The starting design was a 120-residue nanobody (VHH) directed at a MurR/RpiR family transcriptional regulator from Mesorhizobium. In the modelled complex it had no well-defined position on the target.

Target sequence: MANVELLAARPVSQRPMPARNGRPTPPPTLVAALASGPKLVAKHPALGDFLRSRWADAAFMTATGMAEATGLPTTTLIRLLAALGYPNFRSFRDTVRAQLRST

Starting nanobody: EVQLVESGGGLVQPGRSLTLSCAASGFTVSNYLMGWYRQAPGKQRELVAAINSNGPVYIDSVRGRFTISRDNAKNSIYLQMNSLRPEDTALYYCARISRVLGPGGSRTYWGQGTQVTVSS

Structure prediction before any mutation:
């Protein structure tokens, strides 16, 4: 059962913290990422819409494919995902795949 | 009304094969993200494989052994399970997977499940 609270704003860090002892911090959940960058998402509505309504499709995509789907240059998509806490496309896709697995 | 009906489960010895089928009605499978999940006793339900127009995705423990496929003419998906192991024992569910976060989006639809038991 999908939990309504998964989309509620949570008081979490807007970005992953640097590693304290050589271990990287985990990337945010999709819900946390959307909550952490409301102005960034509002400025890029196609990306926001994709994350809200097509997130699972990213499990099957390359960075180029998602860039095409959101109408963004690939380098711009990667920078926006990094601003949401995903340092590269693979980190983002792994998060999507993990959520898909637990659905 | 969306319905998913699984079949093809059974009791098999390790190393054998089974094919699961999922007949869908109320929607066209090729327009949706479809998947197979499984739930072993005492464990949470977990994805096994999913498929859309871009092709399949598998969890690591089944990659190379299981194949998800789609037959649009029969509006069905399948899971071919080869080299079965005791740890594959579970209730297997067909799903139309929600792509949308939040209460305003589409929901995930589940079948009733088909039991797969792998035991010597």
């Amino acid at each position: 059962m999908a939990n309504v609270e998964l989309l509620a704003a949570r008081p979490v860090s807007q970005r992953p913290m640097p590693a304290r002892n050589g271990r990287p911090t985990p990337p945010p959940t999709l819900v946390a990422a959307l909550a952490s960058g409301p102005k960034l998402v509002a400025k890029h509505p196609a990306l926001g819409d994709f994350l809200r309504s097509r997130w699972a499709d990213a499990a099957f995509m390359t960075a180029t494919g998602m860039a095409e789907a959101t109408g963004l240059p690939t380098t711009t998509l990667i920078r926006l995902l990094a601003a949401l806490g995903y340092p590269n496309f693979r980190s983002f896709r792994d998060t999507v795949r993990a959520q898909l697995r637990s659905t | 009304e969306v319905q998913l009906v699984e079949s093809g489960g059974g009791l098999v010895q390790p190393g054998r094969s089974l094919t699961l089928s999922c007949a869908a009605s109320g929607f066209t499978v090729s327009n949706y993200l479809m998947g197979w999940y499984r739930q072993a006793p005492g464990k949470q339900r977990e994805l096994v494989a999913a498929i859309n127009s871009n092709g399949p995705v598998y969890i690591d423990s089944v990659r190379g052994r299981f194949t998800i496929s789609r037959d649009n003419a029969k509006n069905s998906i399948y899971l071919q399970m080869n080299s079965l192991r005791p740890e594959d024992t579970a209730l297997y569910y067909c799903a139309r997977i929600s792509r949308v976060l939040g209460p305003g989006g589409s929901r995930t639809y589940w079948g009733q499940g088909t039991q797969v038991t792998v035991s010597s």

All structures and binding outcomes described here were computed, and none was measured. Residues are numbered sequentially along each chain, not by an antibody scheme. Each trial was made on, and compared with, the best design so far, called the template.

The first trial, Arg99Lys in the binder's CDR3, was predicted to be deleterious. The substitution kept the positive charge while replacing a guanidinium group with an amine. Neither design could be placed reliably, so no contact explained the difference.

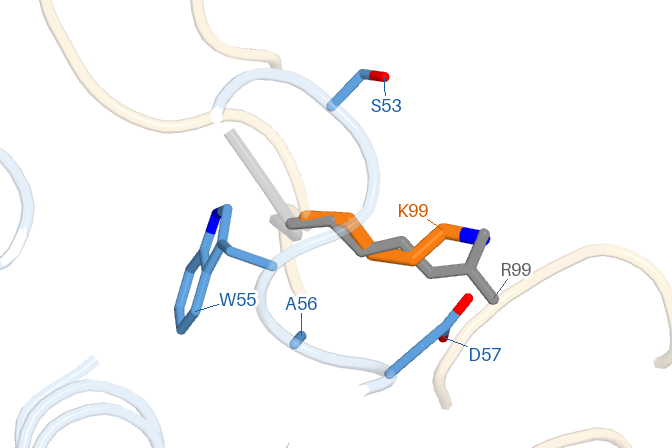
Arg99Lys near target Ser53, Trp55 and Asp57, with the old side chain in gray, the new one in orange and target residues in blue. Here and below, any dashes link polar atoms that lie close in one sampled model; the text counts only contacts that most of the models share.

Ser98Ala and Thr108Leu, made together in CDR3, were computed to be unfavorable. Each removed a hydroxyl group, but the binder's position remained uncertain and the two effects could not be separated. The starting design stayed the template.

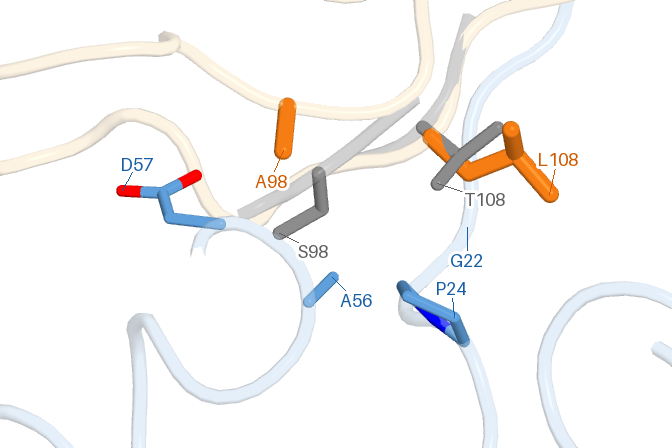
Ser98Ala and Thr108Leu, with target Gly22, Pro24, Ala56 and Asp57.

Arg99Glu was predicted to be beneficial and was carried forward. The binder now had a defined pose, in which Glu99 hydrogen-bonded through its backbone to target Trp55. Its carboxylate lay near the like-charged target Asp57, so charge complementarity offered no ready explanation.

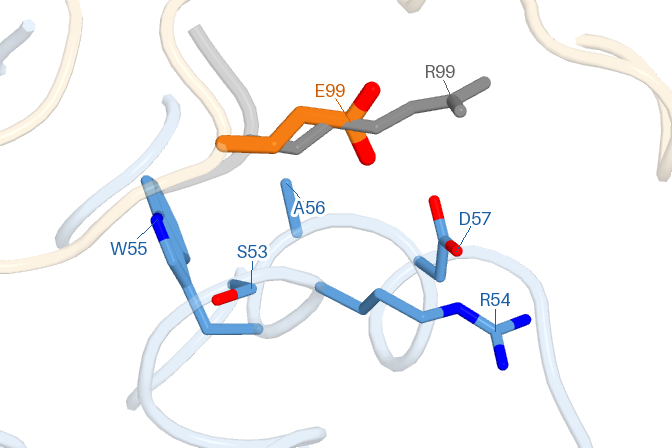
Arg99Glu beside the target stretch from Ser53 to Asp57.

Leu33Val in CDR1 with Pro56Leu in CDR2 was computed to be strongly favorable, giving a new template. Residue 33 lay against target Phe60 before and after, while Leu56 rested on this ring where proline had only grazed it. As the binder shifted, its Ala50 and Tyr58 also reached Phe60, its Val57 drew back, and its Arg45 hydrogen-bonded to the backbone of target Thr103. Fuller burial of the aromatic ring may have supplied the gain, though neither substitution was tested alone.

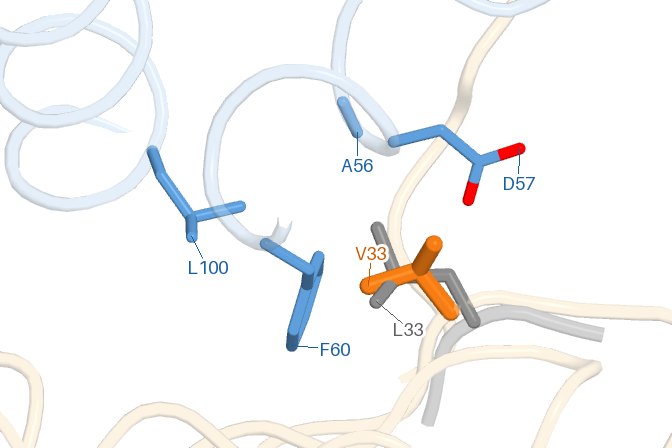
Leu33Val, with target Ala56, Asp57, Phe60 and Leu100.

For Ser98Val, the predicted effect was deleterious. Serine had made a backbone hydrogen bond to target Trp55, whereas valine merely brushed that residue. Binder Ile97 and Ser106 gained contact with Trp55, apparently too little to make up for the lost bond.

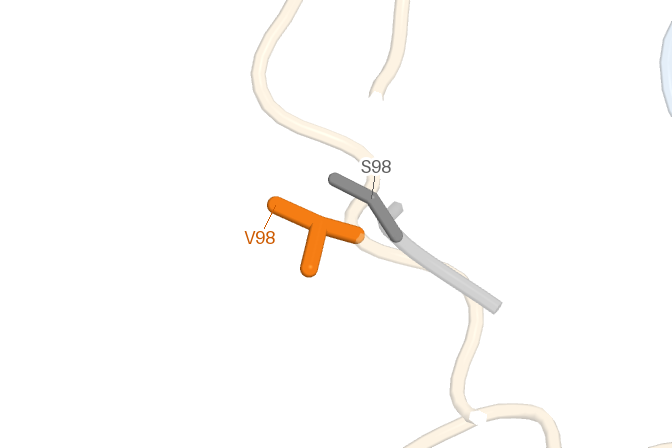
Ser98Val in the binder's CDR3.

The CDR2 pair Asn52Leu and Leu56Asn was computed to be highly unfavorable. Asn52 had hydrogen-bonded to target Asp57, and both original residues had lain against target Phe60. The variant adopted a different pose, with Leu52 on target Ala56 and Asn56 lacking a steady partner. Either the lost polar bond or the lost packing could have been responsible.

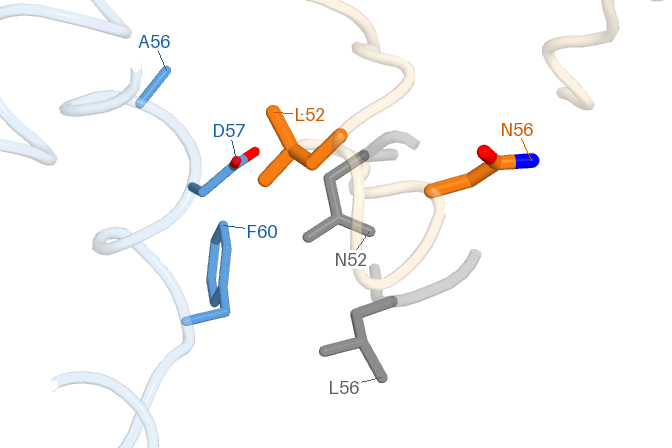
Asn52Leu and Leu56Asn, with target Ala56, Asp57 and Phe60.

Asn52Tyr was predicted to be strongly deleterious. Tyrosine preserved both the hydrogen bond to target Asp57 and the contact with target Phe60. However, binder Leu56 and Tyr58 left Phe60 as Val57 moved onto it, and binder Arg45 lost its bond to target Thr103. The larger side chain seemingly kept its own contacts at the expense of others.

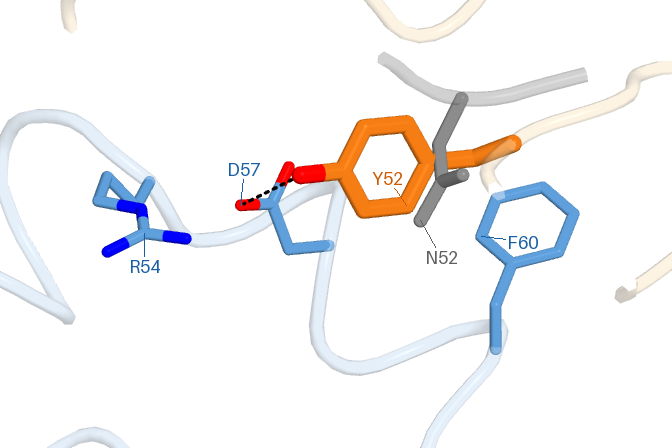
Asn52Tyr near target Arg54, Asp57 and Phe60.

A large unfavorable effect was computed for Ile97Trp in CDR3. Isoleucine had fitted against target Leu100, and with tryptophan the binder could no longer be placed with confidence. The indole was probably too bulky for this aliphatic contact.

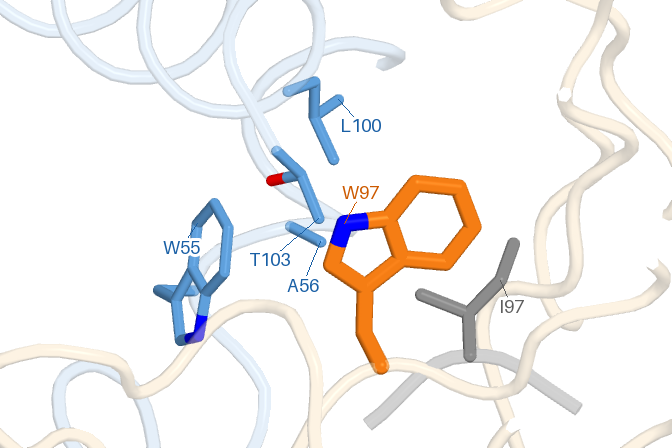
Ile97Trp, with target Trp55, Ala56, Leu100 and Thr103.

Ala50Trp combined with Tyr58Glu, both in CDR2, was predicted to be severely deleterious. Both original residues had touched target Phe60, and Tyr58 had also leaned on target Arg97 and hydrogen-bonded to target Arg101. No reliable pose remained, despite the apparent suitability of glutamate near two arginines. Crowding at 50 and loss of the ring at 58 were both plausible causes.

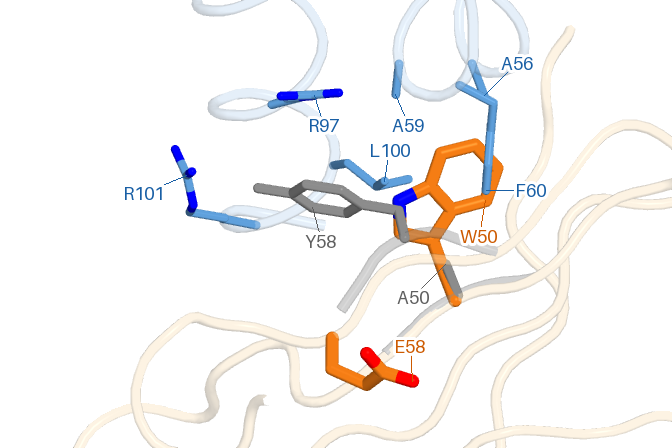
Ala50Trp and Tyr58Glu laid onto the template's pose, with target Phe60, Arg97, Leu100 and Arg101.

Leu101Trp in CDR3 was computed to be unfavorable. Tryptophan retained leucine's packing against target Leu30, Val31, Arg52 and Trp55 and its main-chain bond with Arg52. It also reached target Gln99 and hydrogen-bonded to the backbone of target Leu51, while binder Glu99 and Val100 gained contacts of their own. These additions did not explain the outcome, and showed that more contacts need not mean a better design.

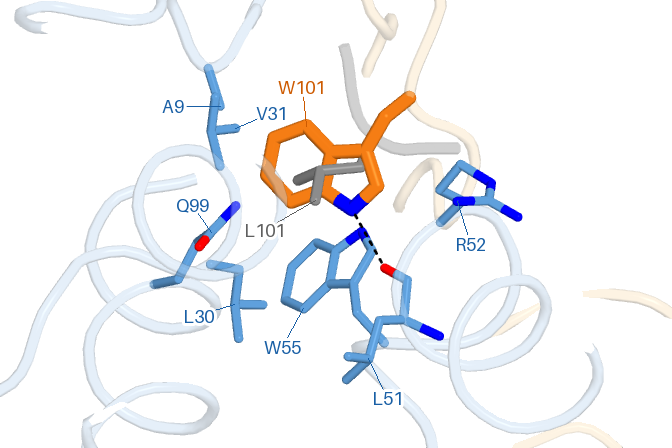
Leu101Trp among target Leu30, Val31, Leu51, Arg52, Trp55 and Gln99.

Together, Val33Trp and Tyr58Trp were predicted to be strongly deleterious. Val33 and Tyr58 had both bordered target Phe60, with the tyrosine also bonded to target Arg101. The variant had no settled position, suggesting that this region could not accommodate one or both indoles.

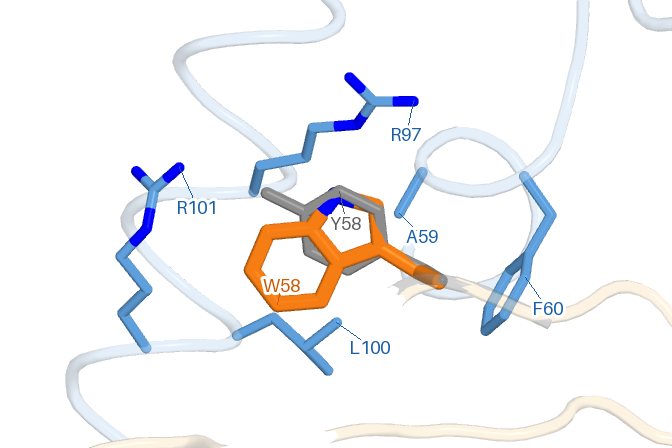
Tyr58Trp laid onto the template's pose, with target Ala59, Phe60, Arg97 and Arg101.

Val57Ile in CDR2 and Val100Leu in CDR3 were jointly computed to be favorable, and both entered the template. The valines had only skimmed the surface. In a shifted pose, Ile57 lay against target Ala59 and Phe60, while binder Leu100 met target Leu30, Val31, Arg52 and Trp55 and formed a main-chain bond with Arg52. Binder Val33, Ile97 and Glu99 gained packing, whereas Ala50 and Leu56 left target Phe60 and Arg45 lost its hydrogen bond. Slightly longer aliphatic side chains may have closed gaps that valine could not span.

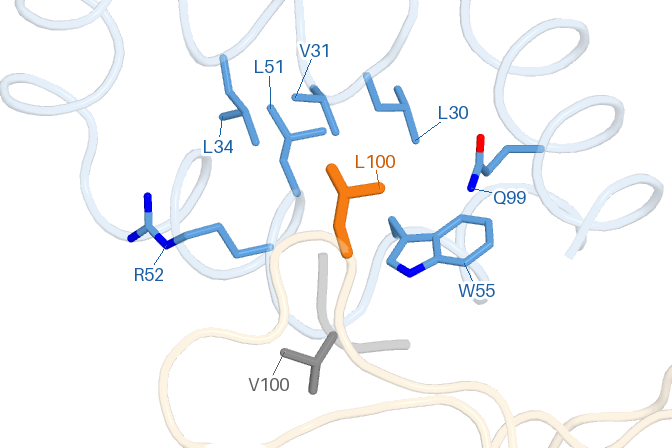
Val100Leu, with target Leu30, Val31, Arg52 and Trp55.

Glu99Arg, which restored the starting residue, was predicted to be beneficial and was retained. Glutamate had rested on target Ser53, whereas arginine made only glancing contact with target residues 52 to 55. The pose moved again: binder Ala50 regained target Phe60, binder Leu101 met target Leu30, and binder Leu100 exchanged target Leu30 and Arg52 for Ser53. Since the opposite substitution had helped earlier, the preference at 99 probably depended on the surrounding sequence and pose.

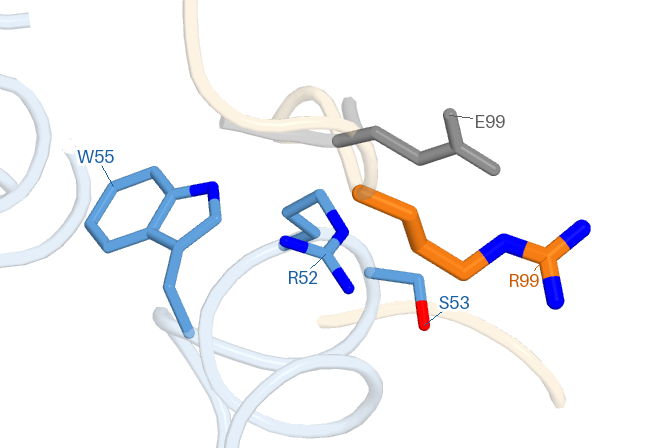
Glu99Arg beside target Arg52, Ser53 and Trp55.

The pairing of Val33Trp with Arg99Asn was computed to be very unfavorable. Val33 had nestled against target Ala56, Asp57 and Phe60, while Arg99 had been only lightly engaged. The variant lacked a dependable pose, like the previous one containing Trp33. This pointed to crowding at 33 without excluding a role for Asn99.

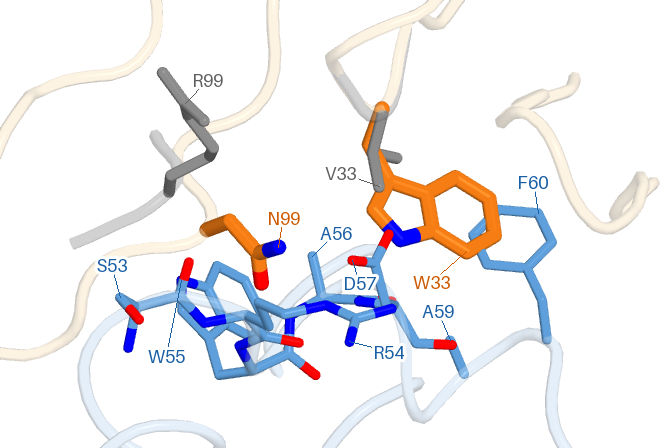
Val33Trp and Arg99Asn laid onto the template's pose, with target Ser53, Trp55, Ala56, Asp57 and Phe60.

Thr108Ile was predicted to be deleterious. Threonine had sat against target Thr103, and isoleucine only grazed it, along with target Glu5 and Leu7. The accompanying shift brought binder Ser106 to target Trp55 and binder Tyr109 to target Val4, but these contacts evidently did not compensate.

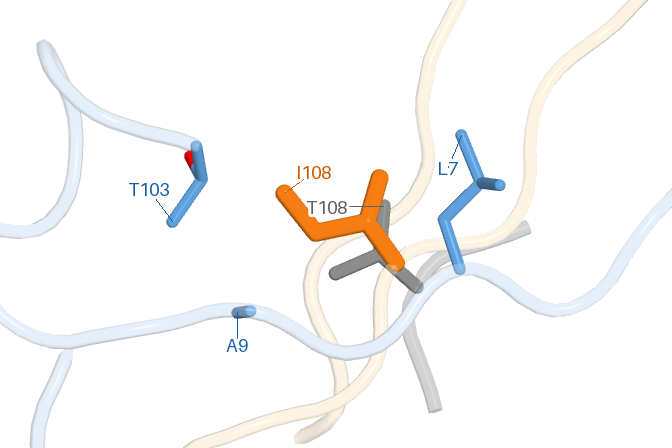
Thr108Ile, with target Leu7, Ala9 and Thr103.

The computed effect of Val33Met was strongly unfavorable. Valine's fit against target Ala56, Asp57 and Phe60 gave way to an undefined pose. As a single substitution, this trial supported the inference that position 33 suited a compact side chain and that hydrophobicity alone was insufficient.

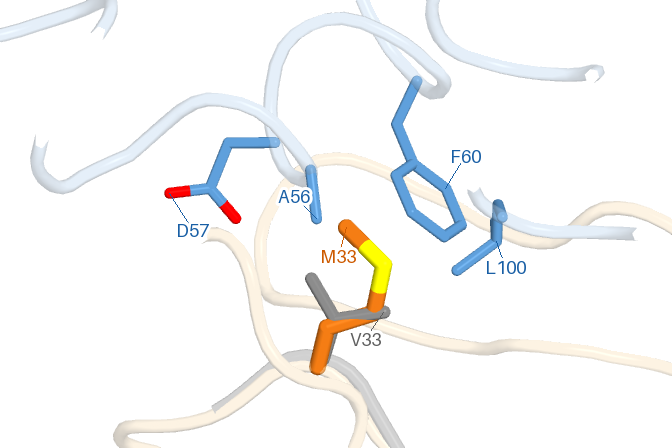
Val33Met laid onto the template's pose, with target Ala56, Asp57, Phe60 and Leu100.

Thr108Pro was predicted to be beneficial and became part of the template. Proline gave up threonine's contact with target Thr103 and found no lasting partner. As the pose shifted, however, binder Leu47 formed a main-chain bond with target Arg101, and binder Ser98 traded its own backbone bond for hydrogen bonds to the backbone of target Ser53 and Trp55. Binder Ala50 and Leu100 lost contact with target Phe60 and Ser53, respectively. Proline may have acted indirectly, by restricting the conformation of CDR3.

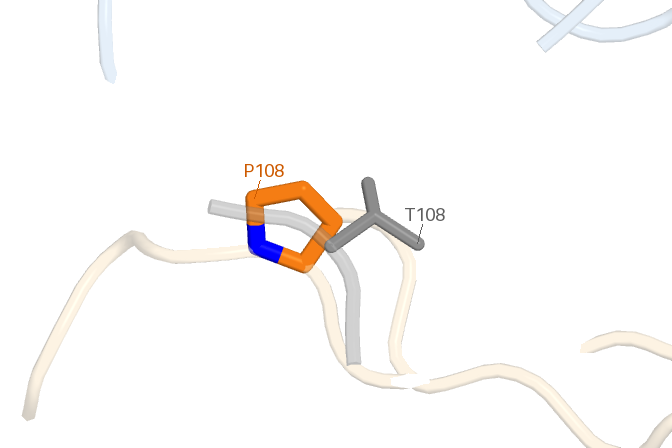
Thr108Pro in the binder's CDR3.

Leu101Gln was predicted to be roughly neutral, and the template was left unchanged. Leucine had by now come to lie on target Arg54. Glutamine made no persistent contact, but binder Leu100 gained a backbone hydrogen bond to that arginine, perhaps balancing the loss.

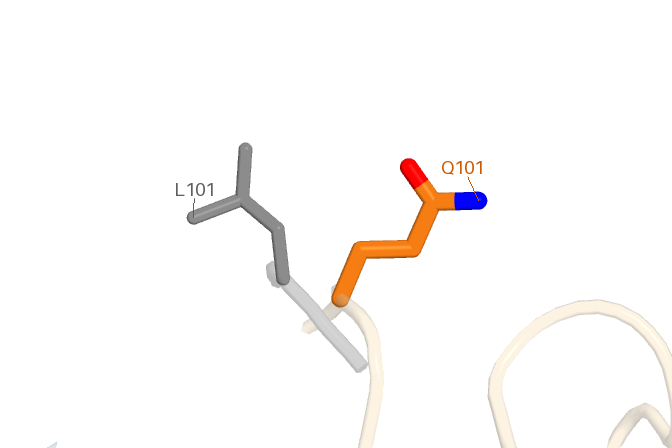
Leu101Gln in the binder's CDR3.

Asn52Asp was computed to be highly unfavorable. Aspartate stayed against target Phe60 but lost the hydrogen bond to target Asp57. Binder Ala50, Leu56 and Tyr58 shifted onto Phe60, while Val33, Leu47 and Ile57 each lost a contact. The two side chains are nearly the same size, so the likely cause was replacing an amide donor with a negative charge beside the target's carboxylate.

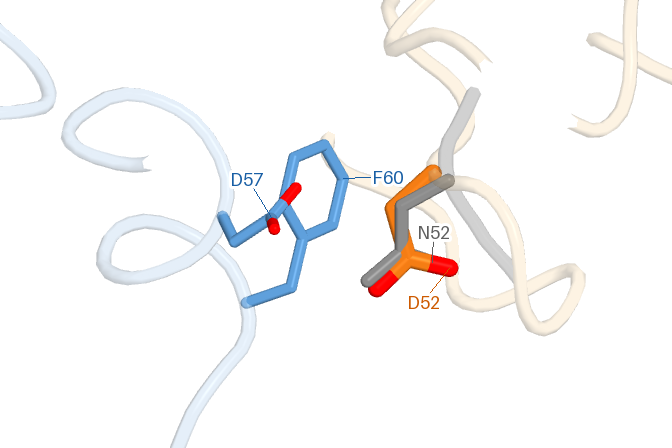
Asn52Asp, with target Asp57 and Phe60.

The best design overall was the template obtained with Thr108Pro. It differed from the start by Leu33Val, Pro56Leu, Val57Ile, Val100Leu and Thr108Pro, was predicted to be far more favorable, and had a confidently modelled interface.

Its sequence was: EVQLVESGGGLVQPGRSLTLSCAASGFTVSNYVMGWYRQAPGKQRELVAAINSNGLIYIDSVRGRFTISRDNAKNSIYLQMNSLRPEDTALYYCARISRLLGPGGSRPYWGQGTQVTVSS

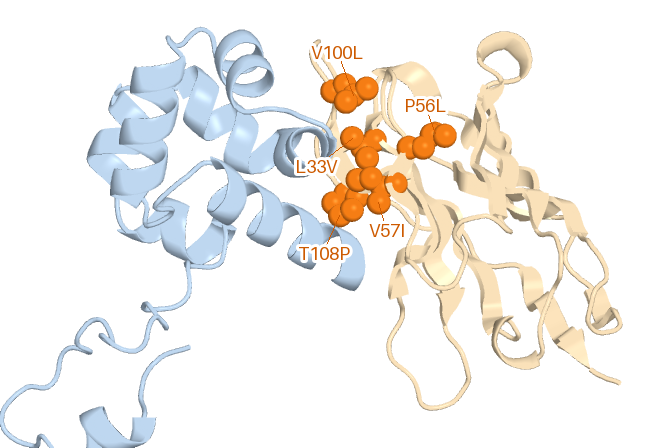
The final complex, with the target in pale blue, the binder in pale orange and the side chains that differ from the start as orange spheres.

Taken together, the predictions favored a binder covering the target's helical surface from Ser53 to Phe60, along with Leu100 to Thr103 at its C-terminus. Around target Phe60 they favored a compact valine at binder position 33 and an asparagine at 52, able to donate a hydrogen bond to target Asp57. Aliphatic residues at binder positions 56, 57 and 100 accompanied gains, although none was tested alone. Binder Ile97 bridged target Trp55 and Leu100, and the small binder Ala50 also met that leucine. The framework held the target's C-terminal end through Tyr37, Leu47 and Trp110.

In CDR3, the predictions favored serine at 98 for hydrogen bonding to the target backbone, and proline at 108, probably for loop shape. Binder Arg99 formed a salt bridge with target Asp49 in the final model, though its advantage depended on context, and binder position 101 tolerated glutamine in that design. The predictions weighed against bulky residues at 33 and 97, an acid or a large ring at 52, and added hydrophobic bulk at 98, 101 or 108, even where it brought new contacts.